The target is the 50S ribosomal protein L7ae-like protein from Clostridiaceae, possibly a single domain of it. The site in question spans a helix, nearby strands and the loops around them.

Target sequence: MTDRLEGKKVVGLKQSIKAIRNNMDKKIYLAKDCDGKILKQIEDAADGRTLENIVYVDTMKELGTLCGIDVGATIAVVLHEQE

The binder is a 126-residue nanobody (VHH), starting from: QVQLQESGGGLVQAGGSLRLSCAASGRTSGIDVYGWYRQAPGKEREFVATIVLRNILNYADSVKGRFTISRDNAKNTVYLQMNSLKPEDTAVYYCAAVSLSDLPRLEYPPKNMDYWGQGTQVTVSS

Here is the predicted structure of the unmutated complex.
Amino acid sequence: MTDRLEGKKVVGLKQSIKAIRNNMDKKIYLAKDCDGKILKQIEDAADGRTLENIVYVDTMKELGTLCGIDVGATIAVVLHEQE
Amino acid sequence: QVQLQESGGGLVQAGGSLRLSCAASGRTSGIDVYGWYRQAPGKEREFVATIVLRNILNYADSVKGRFTISRDNAKNTVYLQMNSLKPEDTAVYYCAAVSLSDLPRLEYPPKNMDYWGQGTQVTVSS
Repeated sequence: MTDRLEGKKVVGLKQSIKAIRNNMDKKIYLAKDCDGKILKQIEDAADGRTLENIVYVDTMKELGTLCGIDVGATIAVVLHEQE
Repeated sequence: QVQLQESGGGLVQAGGSLRLSCAASGRTSGIDVYGWYRQAPGKEREFVATIVLRNILNYADSVKGRFTISRDNAKNTVYLQMNSLKPEDTAVYYCAAVSLSDLPRLEYPPKNMDYWGQGTQVTVSS
């Protein structure tokens, strides 16, 4: 059973943090088997903005599959739709 | 060493509201996550809500849109505002806390909170 994330997205820590810093994060997908320090990076990037849009995925392997890549992913961000 | 004390529980009619408070004391500077859990008679304890660091909020699906977790850093107190209460919300509500460094990996909802309060009873009558 292979579902994919719909819409425009970025994958990986660097691109995801940039998207969050720019308030482009429609949804944040985060693998449960990663280092918890990533939440501190996410919170810093949000810079006081309340985040209620995090979806937790069981493993980096599963998140990679959702993103359509052959490797695991720690984090991915589905971006807001642009006109 | 951290101590957590809940208050604000009670009896309320369905559709009503309650606000729970959790006062934290002791060495709270290392705590990254505060959460609310609940346990009804004969059931396993279940996740309700967490606040991670300052502003990362998570809710169980059963309470989303009805409950709000918040924190007052000046008072070192975490709140759970419970609106539109239902009889199924009847439970003992526990405040819990953990440092992210004490979790061996990012497990969510956190299963192994380090500190727990004594609980406060919430009873919702039909």

All structures and outcomes described here come from computation, not from an assay. Numbering is sequential along each chain rather than by an antibody scheme. Edits are always in the binder, and each mutant is compared with the parent sequence, the best design up to that point.

Ile56→Trp, in CDR2, is expected to hurt greatly. The isoleucine rests against target Leu39, Glu43 and Leu51, whereas the tryptophan mutant cannot be placed reliably on the target. The indole may be too bulky for this space between helix and loop.

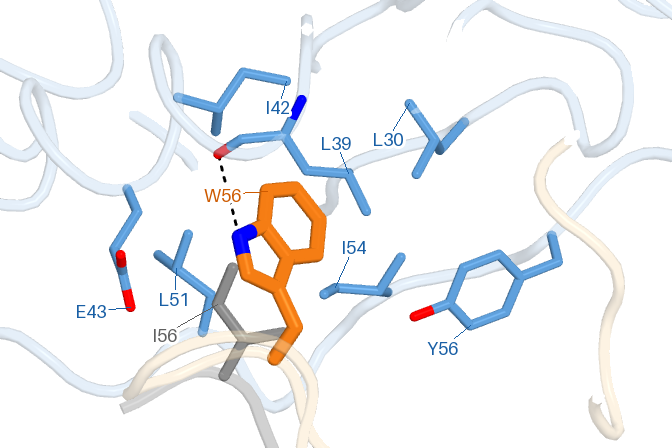
Ile56→Trp, with the old side chain in gray, the new one in orange and target residues, including Leu39, Glu43 and Leu51, in blue. Here and below, any dashes link polar atoms that lie close in one sampled model; the text counts only contacts that most of the models share.

Arg54→Val, also in CDR2, is expected to hurt. Arginine forms a salt bridge with target Glu43, which valine only grazes. A short hydrocarbon side chain offers the carboxylate no polar partner, a likely reason for the loss.

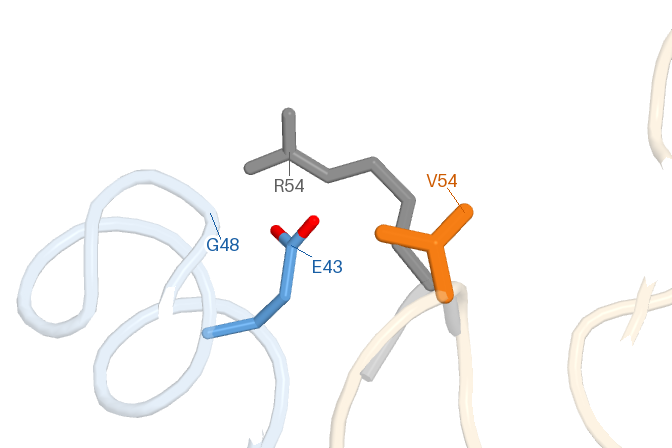
Arg54→Val beside target Glu43 and Gly48.

Together, Gly30→Ser and Arg54→Asn are expected to help. Binder position 30, in CDR1, has no lasting contact with the target before or after. Asn54 replaces the salt bridge with backbone and side-chain hydrogen bonds to target Glu43, suggesting that a neutral polar partner suffices. Binder Leu53 also gains target Leu39, while binder Ile56 and Leu106 lose target Glu43 and Cys34, respectively. Neither edit can be credited alone, and both enter the parent sequence.

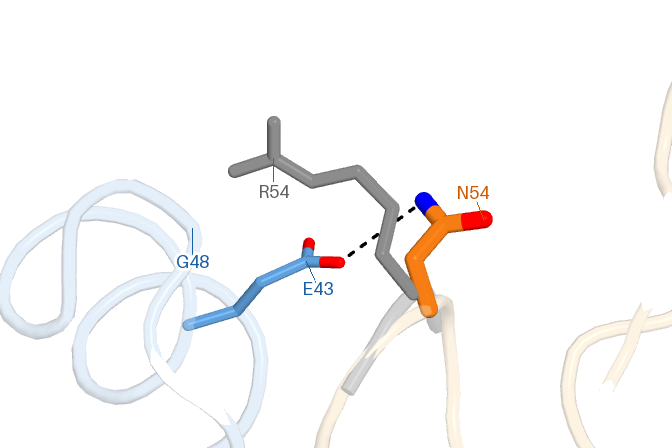
Arg54→Asn beside target Glu43 and Gly48.

The CDR2 edit Asn55→Val is expected to hurt severely. Asparagine lies against target Arg49 and hydrogen-bonds to its backbone. Valine instead contacts target Glu43 and Leu51, keeping the main-chain bond to the latter. Binder Asn54 loses its hydrogen bonds to target Glu43, and binder Ile56 leaves target Leu39, so the cost may lie in unsettling the neighbors in this background.

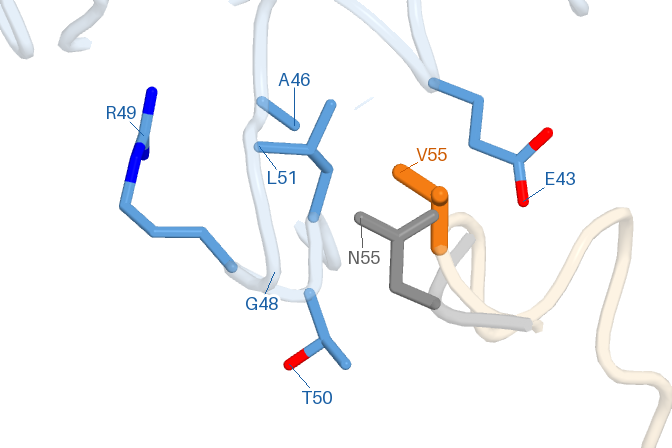
Asn55→Val with target Glu43, Arg49 and Leu51.

Leu57→Thr, further along CDR2, is expected to hurt. The leucine's contacts with target Thr50 and Glu52 disappear, although the main-chain bond to target Leu51 persists. New hydrogen bonds join binder Thr57 and Tyr59 to target Asn53, and binder Asn58 to the backbone of target Ile54, but apparently do not repay the lost packing.

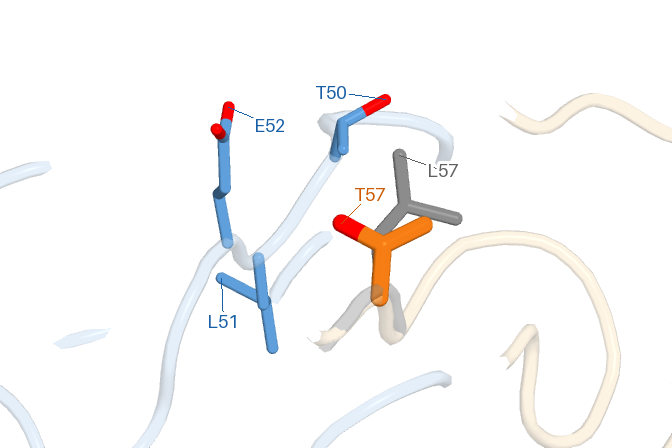
Leu57→Thr with target Thr50, Leu51 and Glu52.

Combining Ile56→Ala with the CDR3 edit Leu106→Gln is expected to hurt greatly. In the parent sequence, Ile56 contacts target Leu39 and Leu51, while Leu106 nestles among target Leu30, Lys32, Gly36 and Leu39, with a main-chain bond to that lysine. The mutant has no dependable binding geometry, plausibly because hydrophobic surface is removed from both loops at once.

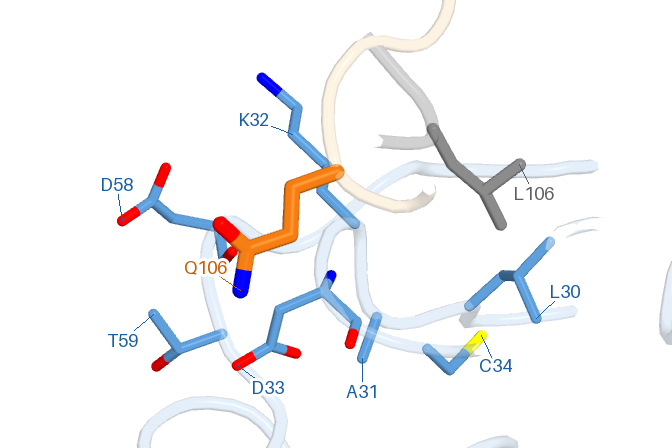
Leu106→Gln, overlaid on the pose of the parent sequence, near target Leu30, Lys32 and Cys34.

Asn54→His with Leu106→Phe is expected to hurt. Histidine retains the hydrogen bonds to target Glu43 and adds packing against it. Phenylalanine gives up the leucine's contacts, including the backbone bond to target Lys32, and meets target Tyr56 instead. This points to binder position 106, although the edits are not separated.

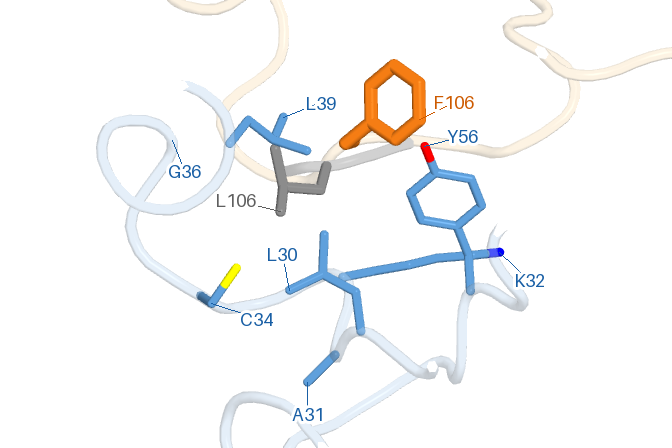
Leu106→Phe with target Leu30, Lys32, Leu39 and Tyr56.

In CDR3, Arg105→His and Leu106→Lys are jointly expected to hurt a great deal. Arg105 lies against target Lys32 and holds target Asp58 through a salt bridge and a hydrogen bond to its backbone; histidine keeps no stable contact. Lys106 merely brushes target Lys32. A positive charge probably suits this largely nonpolar patch poorly, especially beside another lysine.

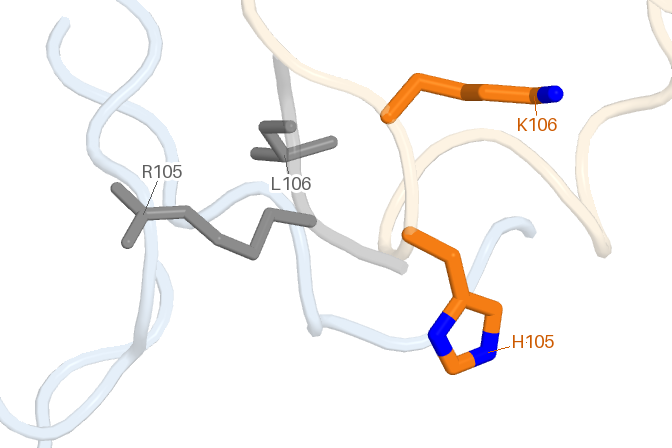
Arg105→His and Leu106→Lys, with the earlier binder overlaid on the mutant's pose and no target residue near enough to draw.

The CDR2 pair Leu53→Pro and Asn55→Ser is expected to hurt. Leu53 spans target Leu39, Lys40 and Glu43, of which proline reaches only the last. Serine keeps the main-chain bond to target Leu51 but loses target Arg49, and binder Asn54 loses its side-chain bond to target Glu43. Extra helix contacts from binder Ile56 and Leu100 seem insufficient compensation.

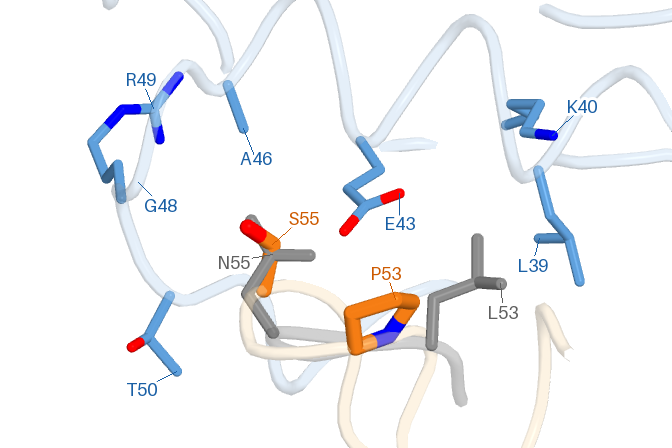
Leu53→Pro and Asn55→Ser with target Leu39, Lys40, Glu43 and Arg49.

Asn55→Tyr, made alongside Glu107→Asp, is expected to help. Tyrosine trades the contacts with target Arg49 for packing against target Glu43 and Gly48, adds a backbone hydrogen bond to that glutamate, and preserves the bond to target Leu51. Either acid at CDR3 position 107 only skims target Lys32. The ring may cover the helix-to-loop junction better, but its contribution is not isolated. Both edits are carried forward.

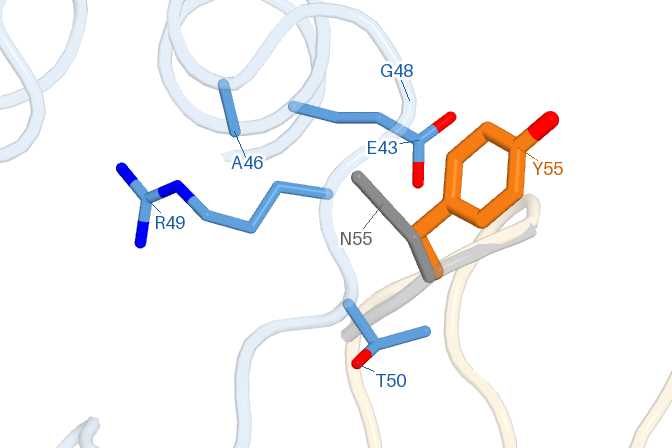
Asn55→Tyr with target Glu43, Gly48 and Arg49.

Leu53→Arg plus Leu106→Asn is expected to hurt severely. One leucine lies along the target helix and the other fills the patch around target Leu30 and Leu39; with both replaced, no reliable complex emerges. Charged or polar groups are presumably poor substitutes for this nonpolar packing.

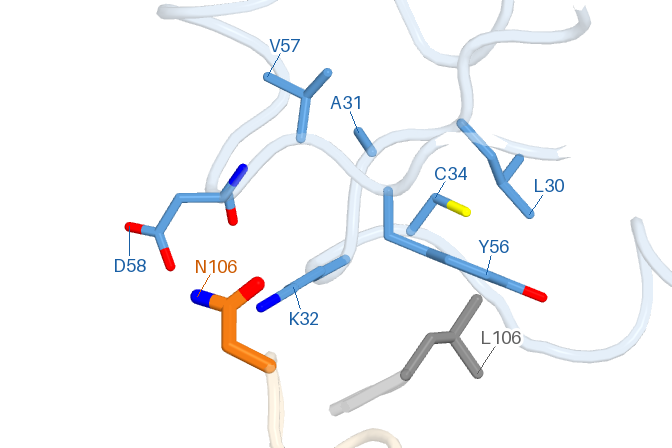
Leu106→Asn, overlaid on the pose of the parent sequence, near target Leu30, Lys32 and Tyr56.

Introducing Leu53→Thr and Tyr55→Leu is expected to hurt greatly. The original residues together cover target Leu39, Lys40, Glu43 and Gly48. The smaller replacements may fall short of that surface, but the mutant's placement is too uncertain to show which contacts fail.

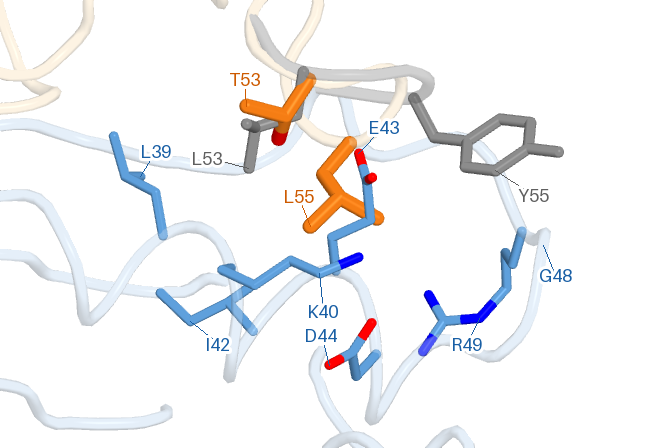
Leu53→Thr and Tyr55→Leu, overlaid on the pose of the parent sequence, near target Leu39, Lys40, Glu43 and Gly48.

Ile56→Asn and the CDR3 edit Leu100→Asn are together expected to hurt badly. Both original side chains touch target Leu39, and Ile56 here also reaches target Leu51 and Ile54. The mutant finds no well-defined position, consistent with the cost of burying amides against aliphatic residues.

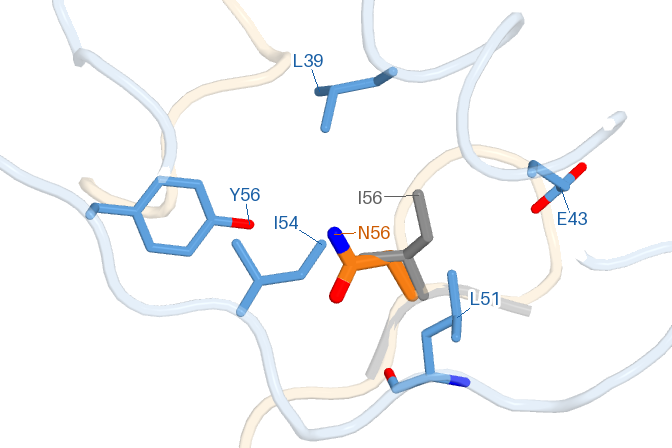
Ile56→Asn, overlaid on the pose of the parent sequence, near target Leu39, Leu51 and Ile54.

On its own, Leu53→Asn is expected to hurt severely. Packing across target Leu39, Lys40 and Glu43 dwindles to a glancing contact with the glutamate, to which binder Asn54 and Tyr55 also lose their hydrogen bonds. Binder residues 57 to 59 gain bonds to target Asn53 and Ile54 without rescuing the mutant. Since asparagine resembles leucine in shape, hydrophobic character probably matters here.

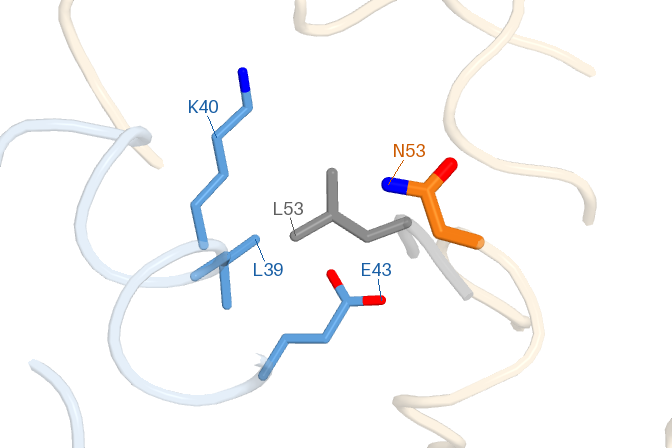
Leu53→Asn with target Leu39, Lys40 and Glu43.

Pairing Leu57→Met with Leu106→Trp is expected to hurt. Methionine keeps target Thr50 and Leu51 but loses target Glu52, and the hydrogen bonds to target Asn53 and Ile54 appear again. Tryptophan contacts target Lys32 and Tyr56 but not target Leu30, Gly36 or Leu39, and lacks the leucine's backbone bond, suggesting that it is too large for the same seat. Binder Asn54 and Arg105 also lose hydrogen bonding to target Glu43 and Asp58, respectively, in part.

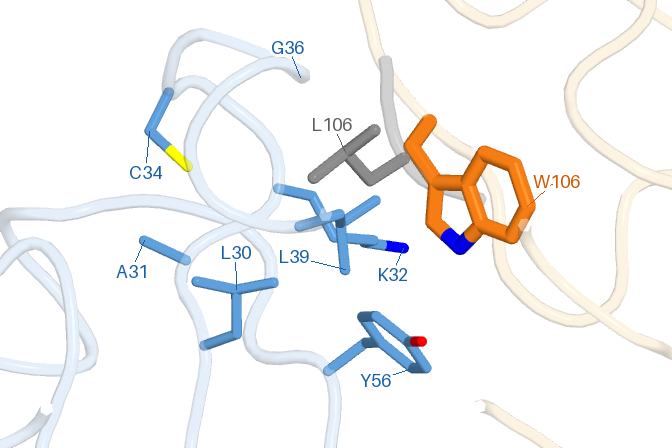
Leu106→Trp with target Leu30, Lys32, Leu39 and Tyr56.

Tyr108→Phe, in CDR3, is expected to help greatly. Without the hydroxyl, the ring's contact with target Tyr56 becomes marginal. Elsewhere, binder Val52 gains target Leu39 and binder Asp107 settles against target Lys32, although binder Arg105 brings a like charge near that lysine. A small loop adjustment is possible, but the contacts do not clearly explain so large a gain. The edit joins the parent sequence.

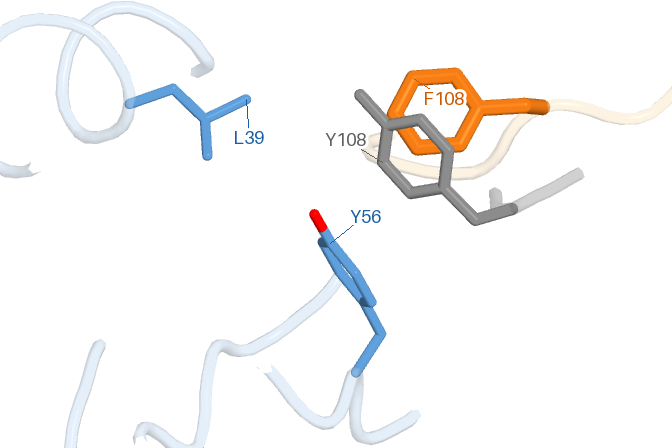
Tyr108→Phe with target Leu39 and Tyr56.

Asn54→Arg with Tyr55→Val is expected to make little difference, and the parent sequence is retained. Arginine keeps only the backbone hydrogen bond to target Glu43. Valine preserves the tyrosine's contacts and adds target Arg49. Binder Ile56 exchanges target Leu51 for target Ile42, and binder Leu53 loses target Leu39. Given the earlier heavy cost of Val55, tolerance for it appears to depend on the surrounding sequence.

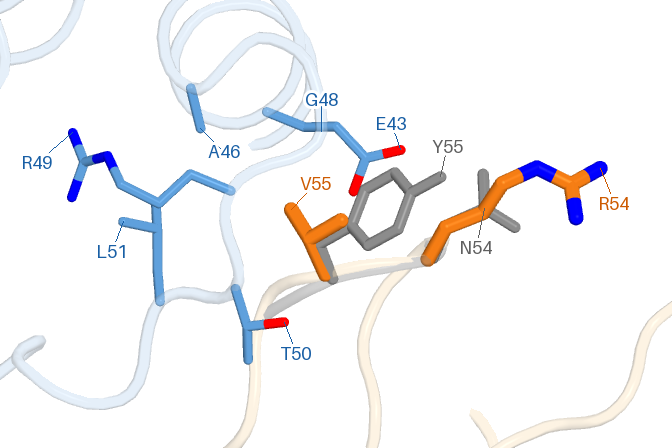
Asn54→Arg and Tyr55→Val with target Glu43, Gly48, Arg49 and Leu51.

The best design overall carries Gly30→Ser, Arg54→Asn, Asn55→Tyr, Glu107→Asp and Tyr108→Phe. It is predicted to be far better than the start, with a confidently modelled interface.

Final sequence: QVQLQESGGGLVQAGGSLRLSCAASGRTSSIDVYGWYRQAPGKEREFVATIVLNYILNYADSVKGRFTISRDNAKNTVYLQMNSLKPEDTAVYYCAAVSLSDLPRLDFPPKNMDYWGQGTQVTVSS

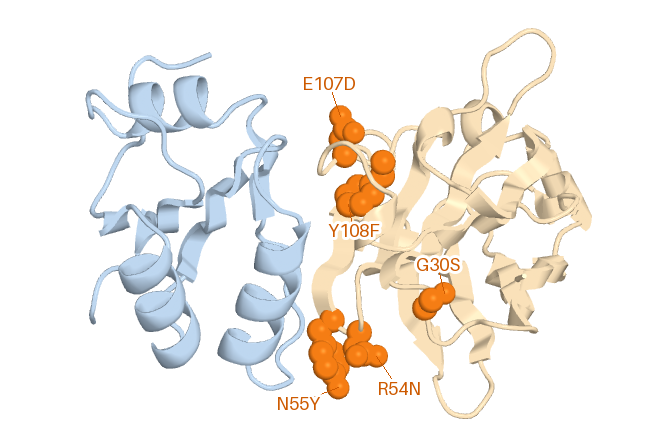
The whole final complex, with the target in pale blue, the binder in pale orange and side chains that differ from the start as orange spheres.

The predictions favor a binder that surrounds target Leu39 with aliphatic side chains: Val52, Leu53 and Ile56 from CDR2, and Leu100 and Leu106 from CDR3. Main-chain bonds tie binder positions 55 and 57 to target Leu51, and position 106 to target Lys32. Around this core, they favor a hydrogen-bonding partner for target Glu43 at binder position 54, tyrosine at 55 (or valine in a suitable background), leucine at 57 and phenylalanine over tyrosine at 108. In the final model, binder Arg105 and Asp107 form salt bridges with target Asp58 and Lys32, respectively, and binder Asn58 hydrogen-bonds to target Tyr56. The predictions disfavor polar or charged replacements in the aliphatic core, aromatic rings at binder positions 56 and 106, and extra backbone bonds gained at the expense of packing, though the evidence at positions 100 and 106 comes entirely from paired edits.